# Fitting a helical minibinder to a KilA-N domain

How can a small protein cover a patch of greasy side chains while also satisfying the charged and polar groups around it? Burying nonpolar surface is rewarding, but stripping water from a charge without supplying a partner is costly. This is the problem posed by a largely helical site on a bacterial KilA-N DNA-binding domain-containing protein. All structures and outcomes here come from computation, and none has been checked by experiment.

Target sequence: MGDVVNNPDYFENLKDLIVELRGQRVLLDADVAKIYGVETKRINEAVKNNPDKFPAGYIIDLDKAEWDGLKSKFSTSTKGGKVKLPSAFPEKGLYMLATILKSPQAVQATLAIIETFSKS

Starting binder, 67 residues: NEEEEEEKEEEKERLERYARSIEDMIEIQEEMLKKEKDPDQREFLKKFLKAAKKALKRVEKELKKLQ

Backbone model:
Amino acid sequence: MGDVVNNPDYFENLKDLIVELRGQRVLLDADVAKIYGVETKRINEAVKNNPDKFPAGYIIDLDKAEWDGLKSKFSTSTKGGKVKLPSAFPEKGLYMLATILKSPQAVQATLAIIETFSKS
Amino acid sequence: NEEEEEEKEEEKERLERYARSIEDMIEIQEEMLKKEKDPDQREFLKKFLKAAKKALKRVEKELKKLQ
Repeated sequence: MGDVVNNPDYFENLKDLIVELRGQRVLLDADVAKIYGVETKRINEAVKNNPDKFPAGYIIDLDKAEWDGLKSKFSTSTKGGKVKLPSAFPEKGLYMLATILKSPQAVQATLAIIETFSKS
Repeated sequence: NEEEEEEKEEEKERLERYARSIEDMIEIQEEMLKKEKDPDQREFLKKFLKAAKKALKRVEKELKKLQ
């Protein structure tokens, strides 16, 4: 496993992952999973098992229109069939996730995310 | 010159936002630590808080340079 803390290039693309939803800067659940070094299902389970820790302002569940808008901007296409709509996390949700997941990468990843959000 | 003063003010505002985010994180983590009974989770929270407080101290030092 590479040394995440001492490799600034590991976090260089964070700004490209930030999207704006409902006036807030957020990261999509799959991107958070990658940054924290966990599977996306662990993100979903953390929220499901701790609903009182994700009040308003900690998580956004995208609606269809929001997701379709993001897909068109990223030139991403979804194959037919039903796909679960993603969740997205503002800063406070990221703090909560990092703590709940107890990910080895979470400490420095969260600080890098916060710093990246401050740069915009 | 005018351009340098604008850059300095922008950096001050960025650092203030960064500091506020760190303070919010510390507040949440300290509240969680008060309730956490699992020794491994408590140790993780303490390490996280230590890193966050170190980052905050560094940001506050940089803000003093921009006064």

At the outset, the binder's first helix lays Tyr18 and Met25 against target Ile114, while its Ser21 hydrogen-bonds to target Glu91. The second helix brings Phe44 and Phe48 to the region around target Thr99 and Val107. Each step makes substitutions in the incumbent, the best binder so far, and is judged against it.

## Step 1: Arg14Leu, Ala52Trp, Ala55Tyr

What follows from leucine in the first helix and two aromatics in the second?

Prediction: The combination is computed to be unfavorable. Trp52 reaches target Thr110, Leu111 and Ile114, and Tyr55 keeps alanine's contact with Leu111. However, Leu14 cannot make arginine's hydrogen bond to target Ser118, and binder Met25 leaves Ile114. The added bulk may displace existing contacts.

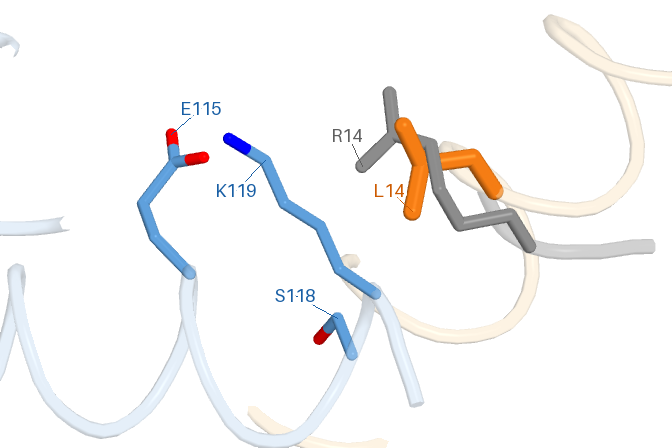
Arg14Leu beside target Glu115, Ser118 and Lys119, with the old side chain gray, the new one orange and target residues blue. In every panel, a dashed line is a polar contact in that particular model; the text goes by what most predictions agree on, which may be fewer bonds.

## Step 2: Tyr18Asn, Ile28Ala, Asp40Gln

How does the binder fare with two smaller first-helix residues and an amide in the second helix?

Prediction: It is far inferior by the score, and cannot be placed reliably on the target. Tyr18 had covered target Ile114, Glu115 and Ser118, whereas Ile28 and Asp40 were marginal. Lost nonpolar surface is a plausible cause, though no substitution is isolated.

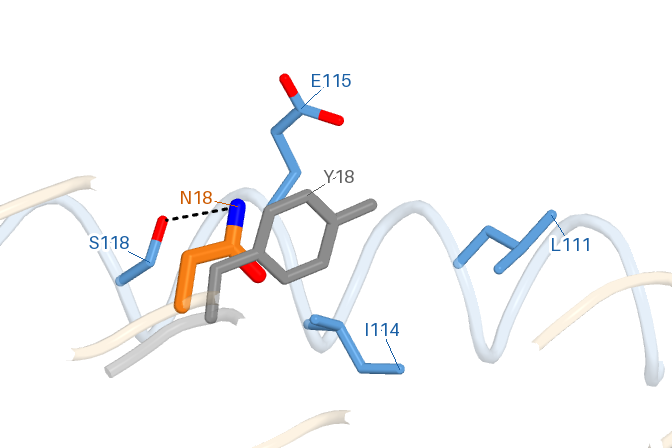
Tyr18Asn with target Leu111, Ile114, Glu115 and Ser118.

## Step 3: Arg14Phe, Phe44Trp, Phe48Met

What happens when all three phenylalanine exchanges are made together?

Prediction: They are expected to enhance affinity, and this design becomes the incumbent. Phe14 gives up the hydrogen bond to target Ser118 but adds contact with Glu115. Trp44 retains the old ring's neighbors, adds target Ala106, and hydrogen-bonds to the backbone at Ala98 and Thr99. Indole offers an NH donor that phenylalanine lacks. Flexible Met48 trades target Val107 and Thr110 for Thr99, staying against Ala98. The credit belongs to the set.

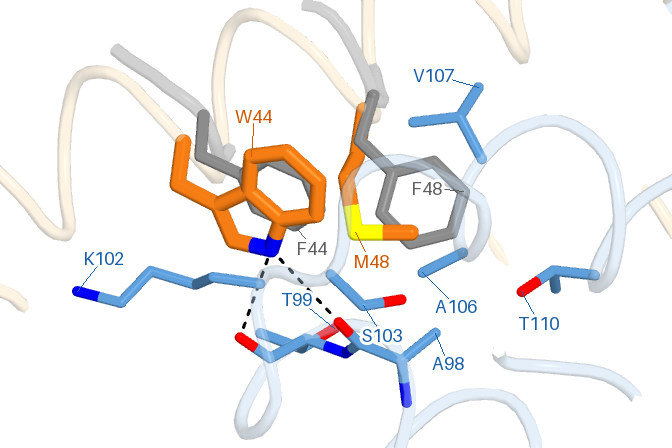
Phe44Trp and Phe48Met with target Ala98, Thr99, Lys102, Ala106, Val107 and Thr110.

## Step 4: Arg17Gln, Trp44His, Leu45Phe

What is the effect of glutamine in the first helix and adjacent histidine and phenylalanine in the second?

Prediction: The trio is predicted to be strongly deleterious, leaving the binding geometry uncertain. Arg17 had bonded to the target's Ser118 backbone, and Trp44 and Leu45 both met Thr99. Histidine can donate a hydrogen bond, but may lack tryptophan's reach and surface.

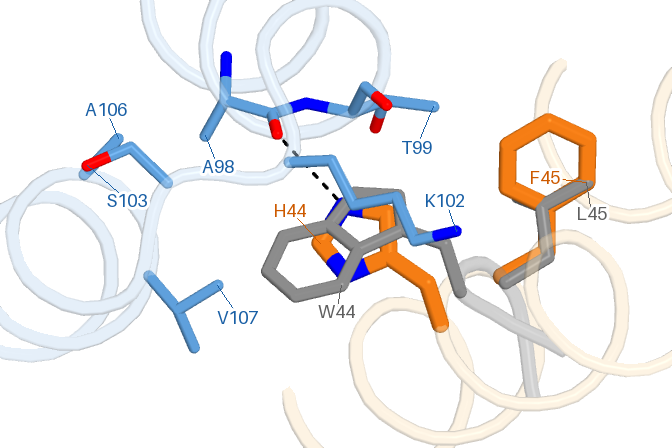
Trp44His and Leu45Phe near target Ala98, Thr99, Lys102 and Val107.

## Step 5: Ala51Tyr

How does tyrosine compare with alanine at this second-helix position?

Prediction: This substitution alone is computed to be highly unfavorable. Alanine only grazes target Val107 and Leu111. Tyrosine rests on Val107, but the binder's first helix loses contacts with target Lys92, Ile114 and Ser118. Such distant losses suggest that the ring pushes the whole binder out of position.

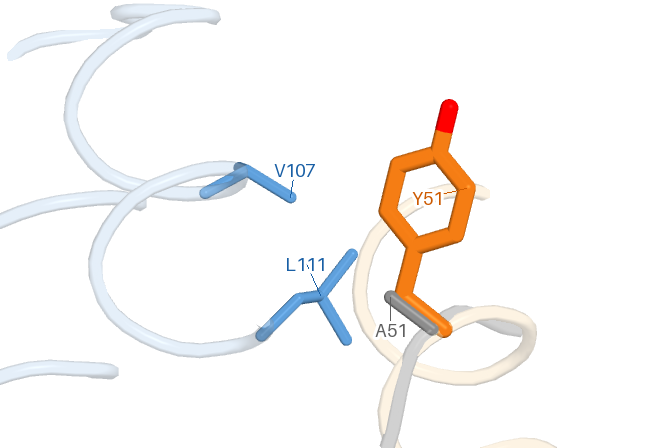
Ala51Tyr with target Val107 and Leu111, the old binder laid onto the new pose.

## Step 6: Gln29Phe, Met32Ile

Does a ring plus a branched side chain in the first helix matter?

Prediction: The pair is predicted to be neutral, so the incumbent stays. Phe29 lies against target Tyr95 and Thr99, where glutamine made little contact. Ile32 keeps target Met96 but loses Thr99, and binder Trp44 loses its bond to that residue's backbone. Gains and losses may cancel.

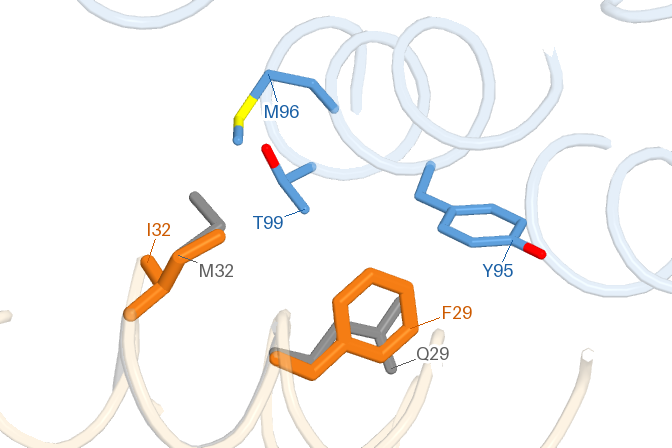
Met32Ile and Gln29Phe with target Tyr95, Met96 and Thr99.

## Step 7: Leu15Ile, Ile28Met, Val59Ile

What do three exchanges among hydrophobic residues do?

Prediction: They are expected to reduce affinity sharply. Binder positions 15 and 59 remain away from the target. Met28 moves from target Lys92 and Tyr95 to Pro55, Tyr58 and Met96, while binder Ser21 and Met25 lose Ile114. The first helix may shift, although changes within the binder could also contribute.

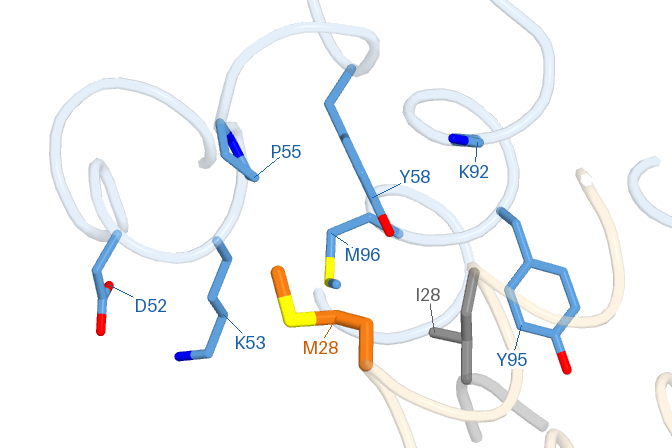
Ile28Met among target Pro55, Tyr58, Lys92, Tyr95 and Met96.

## Step 8: Glu11Tyr, Leu45Phe

What comes of adding an aromatic to each helix?

Prediction: The result is inferior by the score. Position 11 makes no lasting target contact, and Phe45 meets target Thr99 just as leucine does. Binder Gln41 and Trp44 lose hydrogen bonds to the target backbone at Thr99 and Ala98, respectively, suggesting that the ring crowds its neighbors.

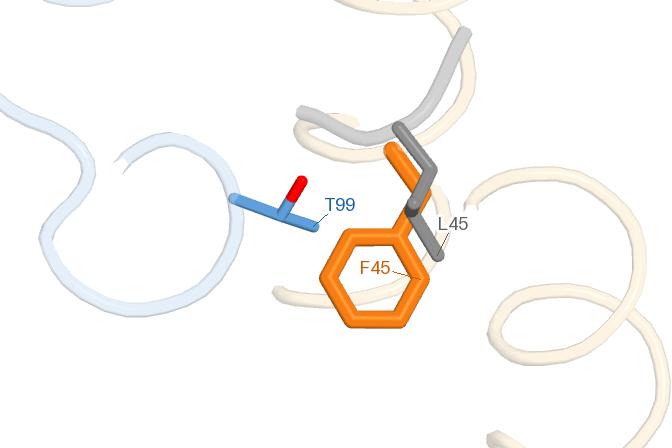
Leu45Phe beside target Thr99.

## Step 9: Ser21Arg

How does arginine compare with serine midway along the first helix?

Prediction: It is predicted to be highly beneficial, giving a new incumbent. Serine hydrogen-bonds to target Glu91 and touches Ile114. Arginine forms a salt bridge with Glu91 and extends across Ile114 and Phe117, while binder Ile22 also reaches Ile114. A long hydrocarbon stem with a charged tip appears to suit this mixed surface, despite the like charge of nearby target Arg25.

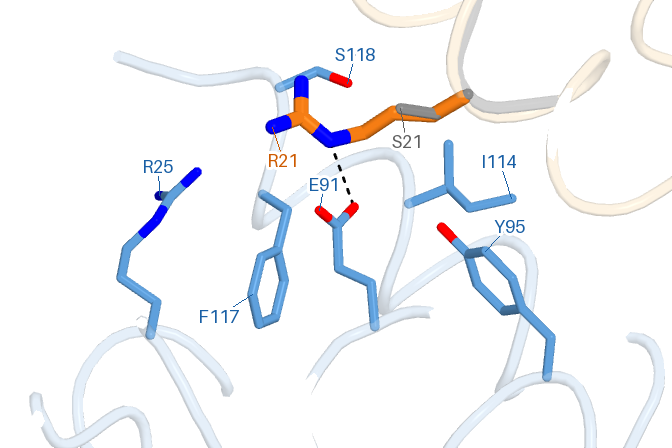
Ser21Arg with target Arg25, Glu91, Ile114 and Phe117.

## Step 10: Arg21Tyr, Met48Ala

What if position 21 becomes aromatic and position 48 becomes small?

Prediction: The pair is predicted to be very harmful, and no dependable complex emerges. Tyrosine cannot supply the salt bridge to target Glu91, and alanine removes most of the side chain that covered target Ala98 and Thr99. Either loss could matter.

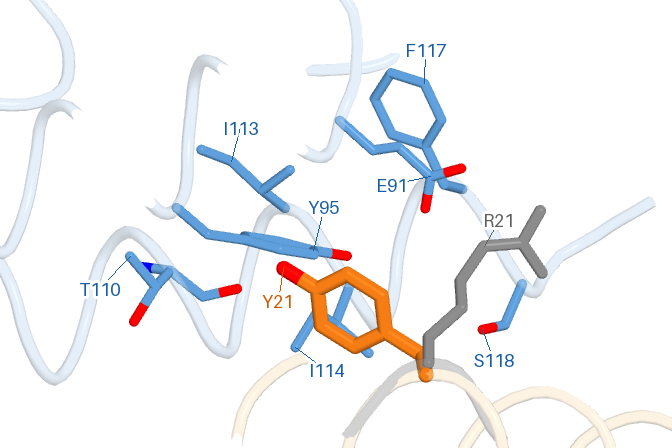
Arg21Tyr near target Glu91, Ile114 and Phe117, the variant laid onto the earlier design's pose.

## Step 11: Met25Gln, Trp44Leu

How do glutamine in the first helix and leucine in the second perform?

Prediction: Together they are expected to reduce affinity greatly. Gln25 keeps methionine's contacts with target Tyr95, Thr110 and Ile114, but brings a polar amide into largely nonpolar surroundings. Leu44 retains target Thr99 and Lys102 while losing Ala106 and the backbone hydrogen bonds. A new salt bridge from binder Asp38 to target Lys102 apparently cannot compensate.

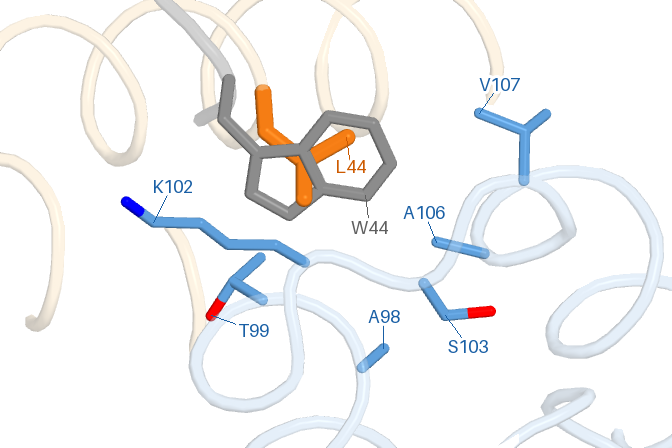
Trp44Leu with target Ala98, Thr99, Lys102 and Ala106.

## Step 12: Glu27Gln, Leu45Tyr

What results from removing a first-helix charge and placing tyrosine at 45?

Prediction: These substitutions are computed to be unfavorable. Position 27 stays off the interface, and Tyr45, like leucine, meets only target Thr99. Binder Trp44 and Met48 lose contact with Thr99, and Trp44 loses its bond to the target's Ala98 backbone, again suggesting crowding.

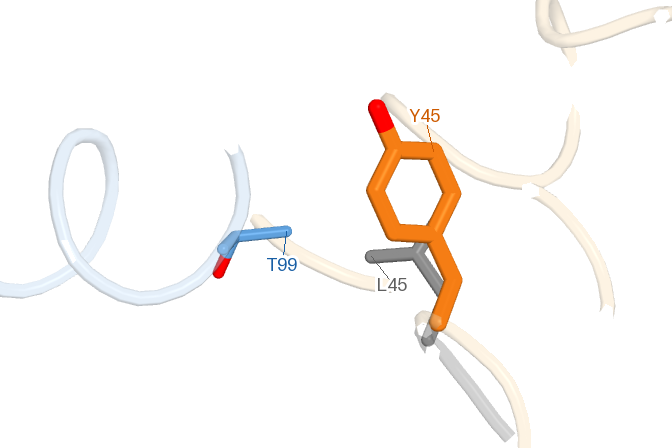
Leu45Tyr beside target Thr99.

## Step 13: Glu31Asp, Trp44Phe, Leu45Tyr

How does Tyr45 fare alongside a smaller ring and a shorter first-helix acid?

Prediction: This variant is inferior by the score. Neither acid at 31 engages the target, and Tyr45 finds no partner beyond target Thr99. Phe44 keeps target Thr99 and Lys102 but forfeits Ala106 and the backbone hydrogen bonds. This fits a role for the indole without isolating it.

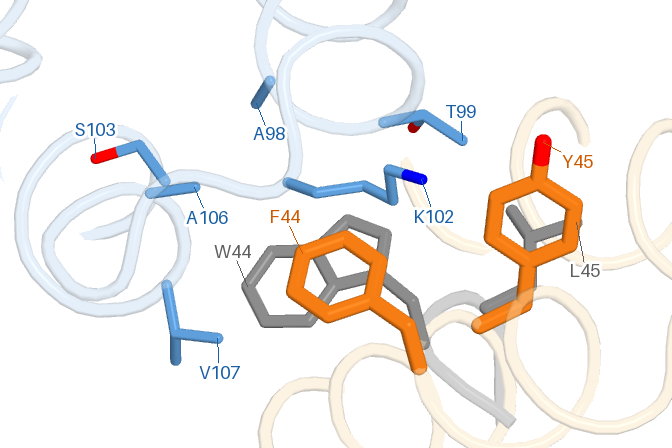
Trp44Phe and Leu45Tyr with target Ala98, Thr99, Lys102 and Ala106.

## Step 14: Arg21Leu, Asp40Asn

What happens when each helix gives up a charge?

Prediction: The change is predicted to be strongly deleterious. Leu21 still touches target Glu91 and Ile114 and gains a backbone hydrogen bond to Tyr95, but loses the salt bridge and Phe117. Asp40 had only brushed target Lys102, and asparagine makes no lasting contact, so position 21 is the likelier cause.

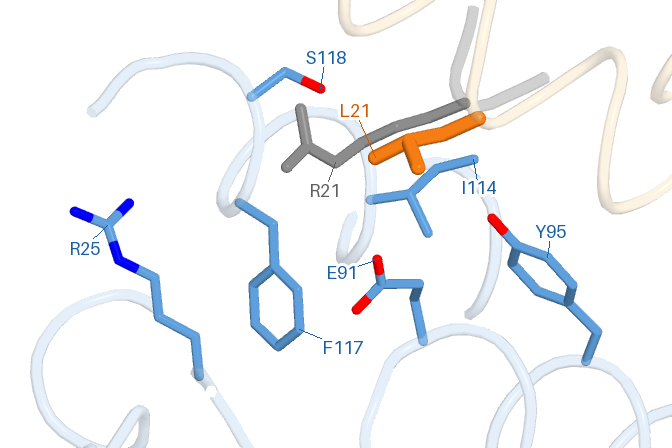
Arg21Leu with target Glu91, Tyr95, Ile114 and Phe117.

## Step 15: Tyr18Arg, Met32Leu, Leu45Arg

What do an arginine on each helix and leucine at 32 bring?

Prediction: They are computed to be highly unfavorable, with no trustworthy placement of the binder. The replaced residues had met target Ile114 and Glu115 (Tyr18), Lys53, Met96 and Thr99 (Met32), and Thr99 (Leu45). Arg45 might be repelled by target Lys102, but the cause is unresolved.

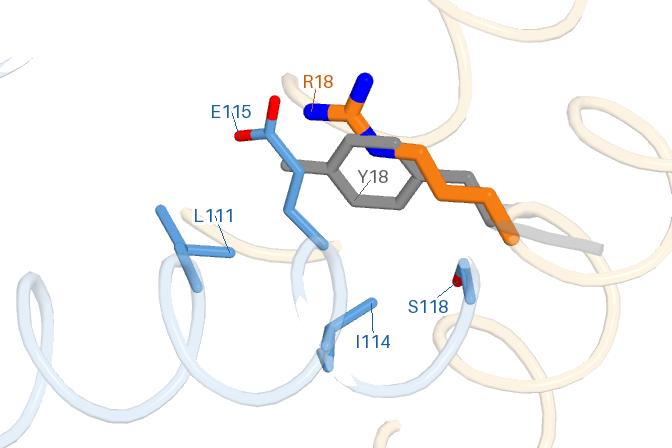
Tyr18Arg with target Leu111, Ile114, Glu115 and Ser118.

## Step 16: Tyr18Lys, Ala19Lys

What is the effect of neighboring lysines in the first helix?

Prediction: They are predicted to be helpful, and the variant takes over as incumbent. Lys18 exchanges tyrosine's contacts with target Ile114 and Glu115 for a salt bridge to Glu115, preserving the backbone hydrogen bond to Ser118. Position 19 stays clear of the target, so the charge pair is the likelier contributor. An aromatic at 18 thus appears dispensable, and positive charge there is an unlikely explanation for step 15.

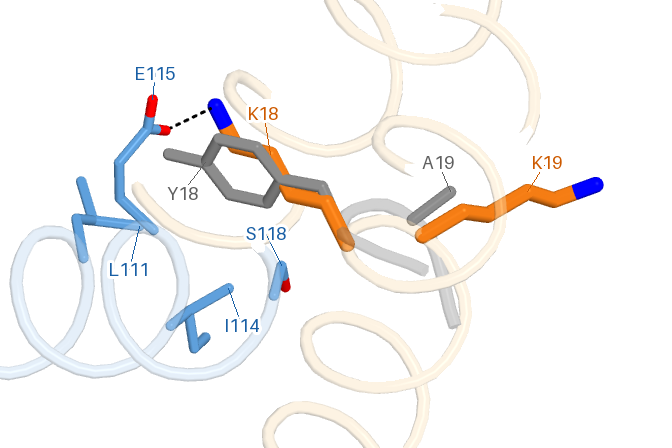
Tyr18Lys and Ala19Lys near target Ile114, Glu115 and Ser118.

## Step 17: Phe14Val, Arg21Phe

What if the first helix carries its phenylalanine at 21, with valine at 14?

Prediction: This arrangement is expected to reduce affinity. Phe21 keeps target Glu91, Ile114 and Phe117 as neighbors and adds Ser118, but cannot pair with the acid. Val14 loses target Glu115, and binder Lys18 loses its backbone bond to Ser118. Nonpolar coverage seems a poor replacement for the salt bridge, though both substitutions may contribute.

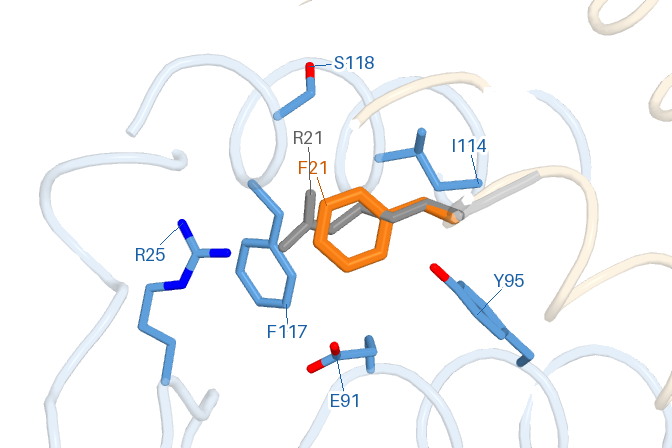
Arg21Phe with target Glu91, Ile114, Phe117 and Ser118.

## Step 18: Met25Val

How does a shorter, branched residue behave at this first-helix position?

Prediction: Valine is predicted to be harmless but no improvement, and the incumbent keeps methionine. Both contact target Tyr95, Thr110 and Ile114, while binder Met48 shifts from target Thr99 to Ala106 and Val107. Nonpolar character may matter more than length at 25.

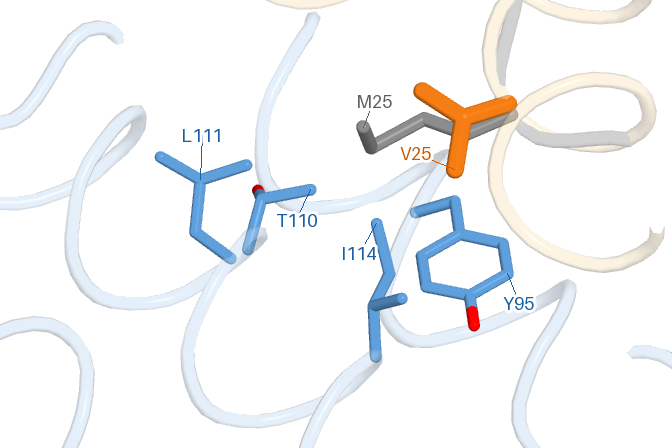
Met25Val with target Tyr95, Thr110 and Ile114.

## Step 19: Asp24Glu, Met32Arg

What follows from a longer acid and a new base in the first helix?

Prediction: The pair is predicted to be neutral and is not kept. Aspartate scarcely reaches target Tyr95, whereas Glu24 forms a salt bridge with target Lys92 but approaches Glu91. Arg32 retains target Lys53 and Met96 and hydrogen-bonds to Thr99, yet puts positive charge beside Lys53. Repulsion may offset each gain.

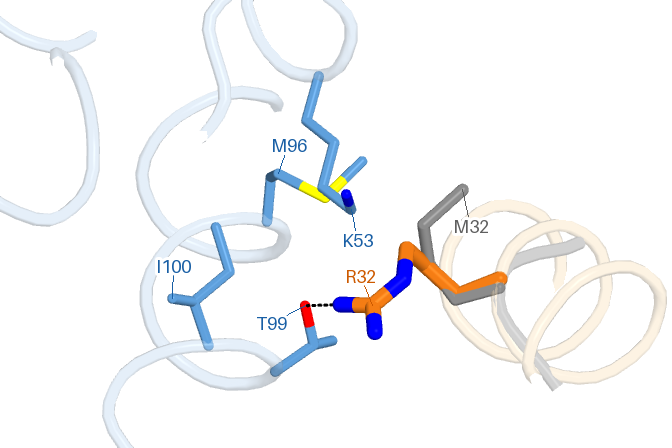
Met32Arg with target Lys53, Met96 and Thr99.

## What this target wants from a binder

The best design is the incumbent from step 16, carrying Arg14Phe, Tyr18Lys, Ala19Lys, Ser21Arg, Phe44Trp and Phe48Met. It is far superior to the start by the score, and its interface is modelled with confidence.

Final binder: NEEEEEEKEEEKEFLERKKRRIEDMIEIQEEMLKKEKDPDQREWLKKMLKAAKKALKRVEKELKKLQ

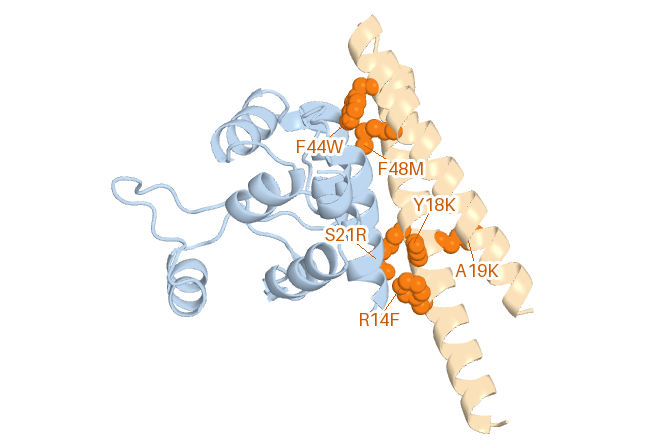
The final complex, with the target pale blue, the binder pale orange and side chains that differ from the start as orange spheres.

On the binder's first helix, the predictions favor long basic residues facing the target's acids. Arg21, which pairs with target Glu91 and covers Ile114 and Phe117, has the clearest support, followed by Lys18 opposite Glu115. Phe14 and Arg17 hold the region around target Ser118. Nonpolar residues continue the interface, with methionine or valine at 25 against target Tyr95 and Ile114, and Ile28 and Met32 near Met96.

On the second helix, they favor tryptophan at 44, combining a broad ring with hydrogen bonding to the target's Ala98 backbone. Binder Gln41, Leu45 and Met48 surround target Thr99.

The predictions disfavor tyrosine at 51 and, less certainly because they come with other substitutions, aromatics at 45, smaller residues at 44 and uncharged replacements for Arg21. Added contacts appear to help most when they leave the existing ones in place and avoid like charges.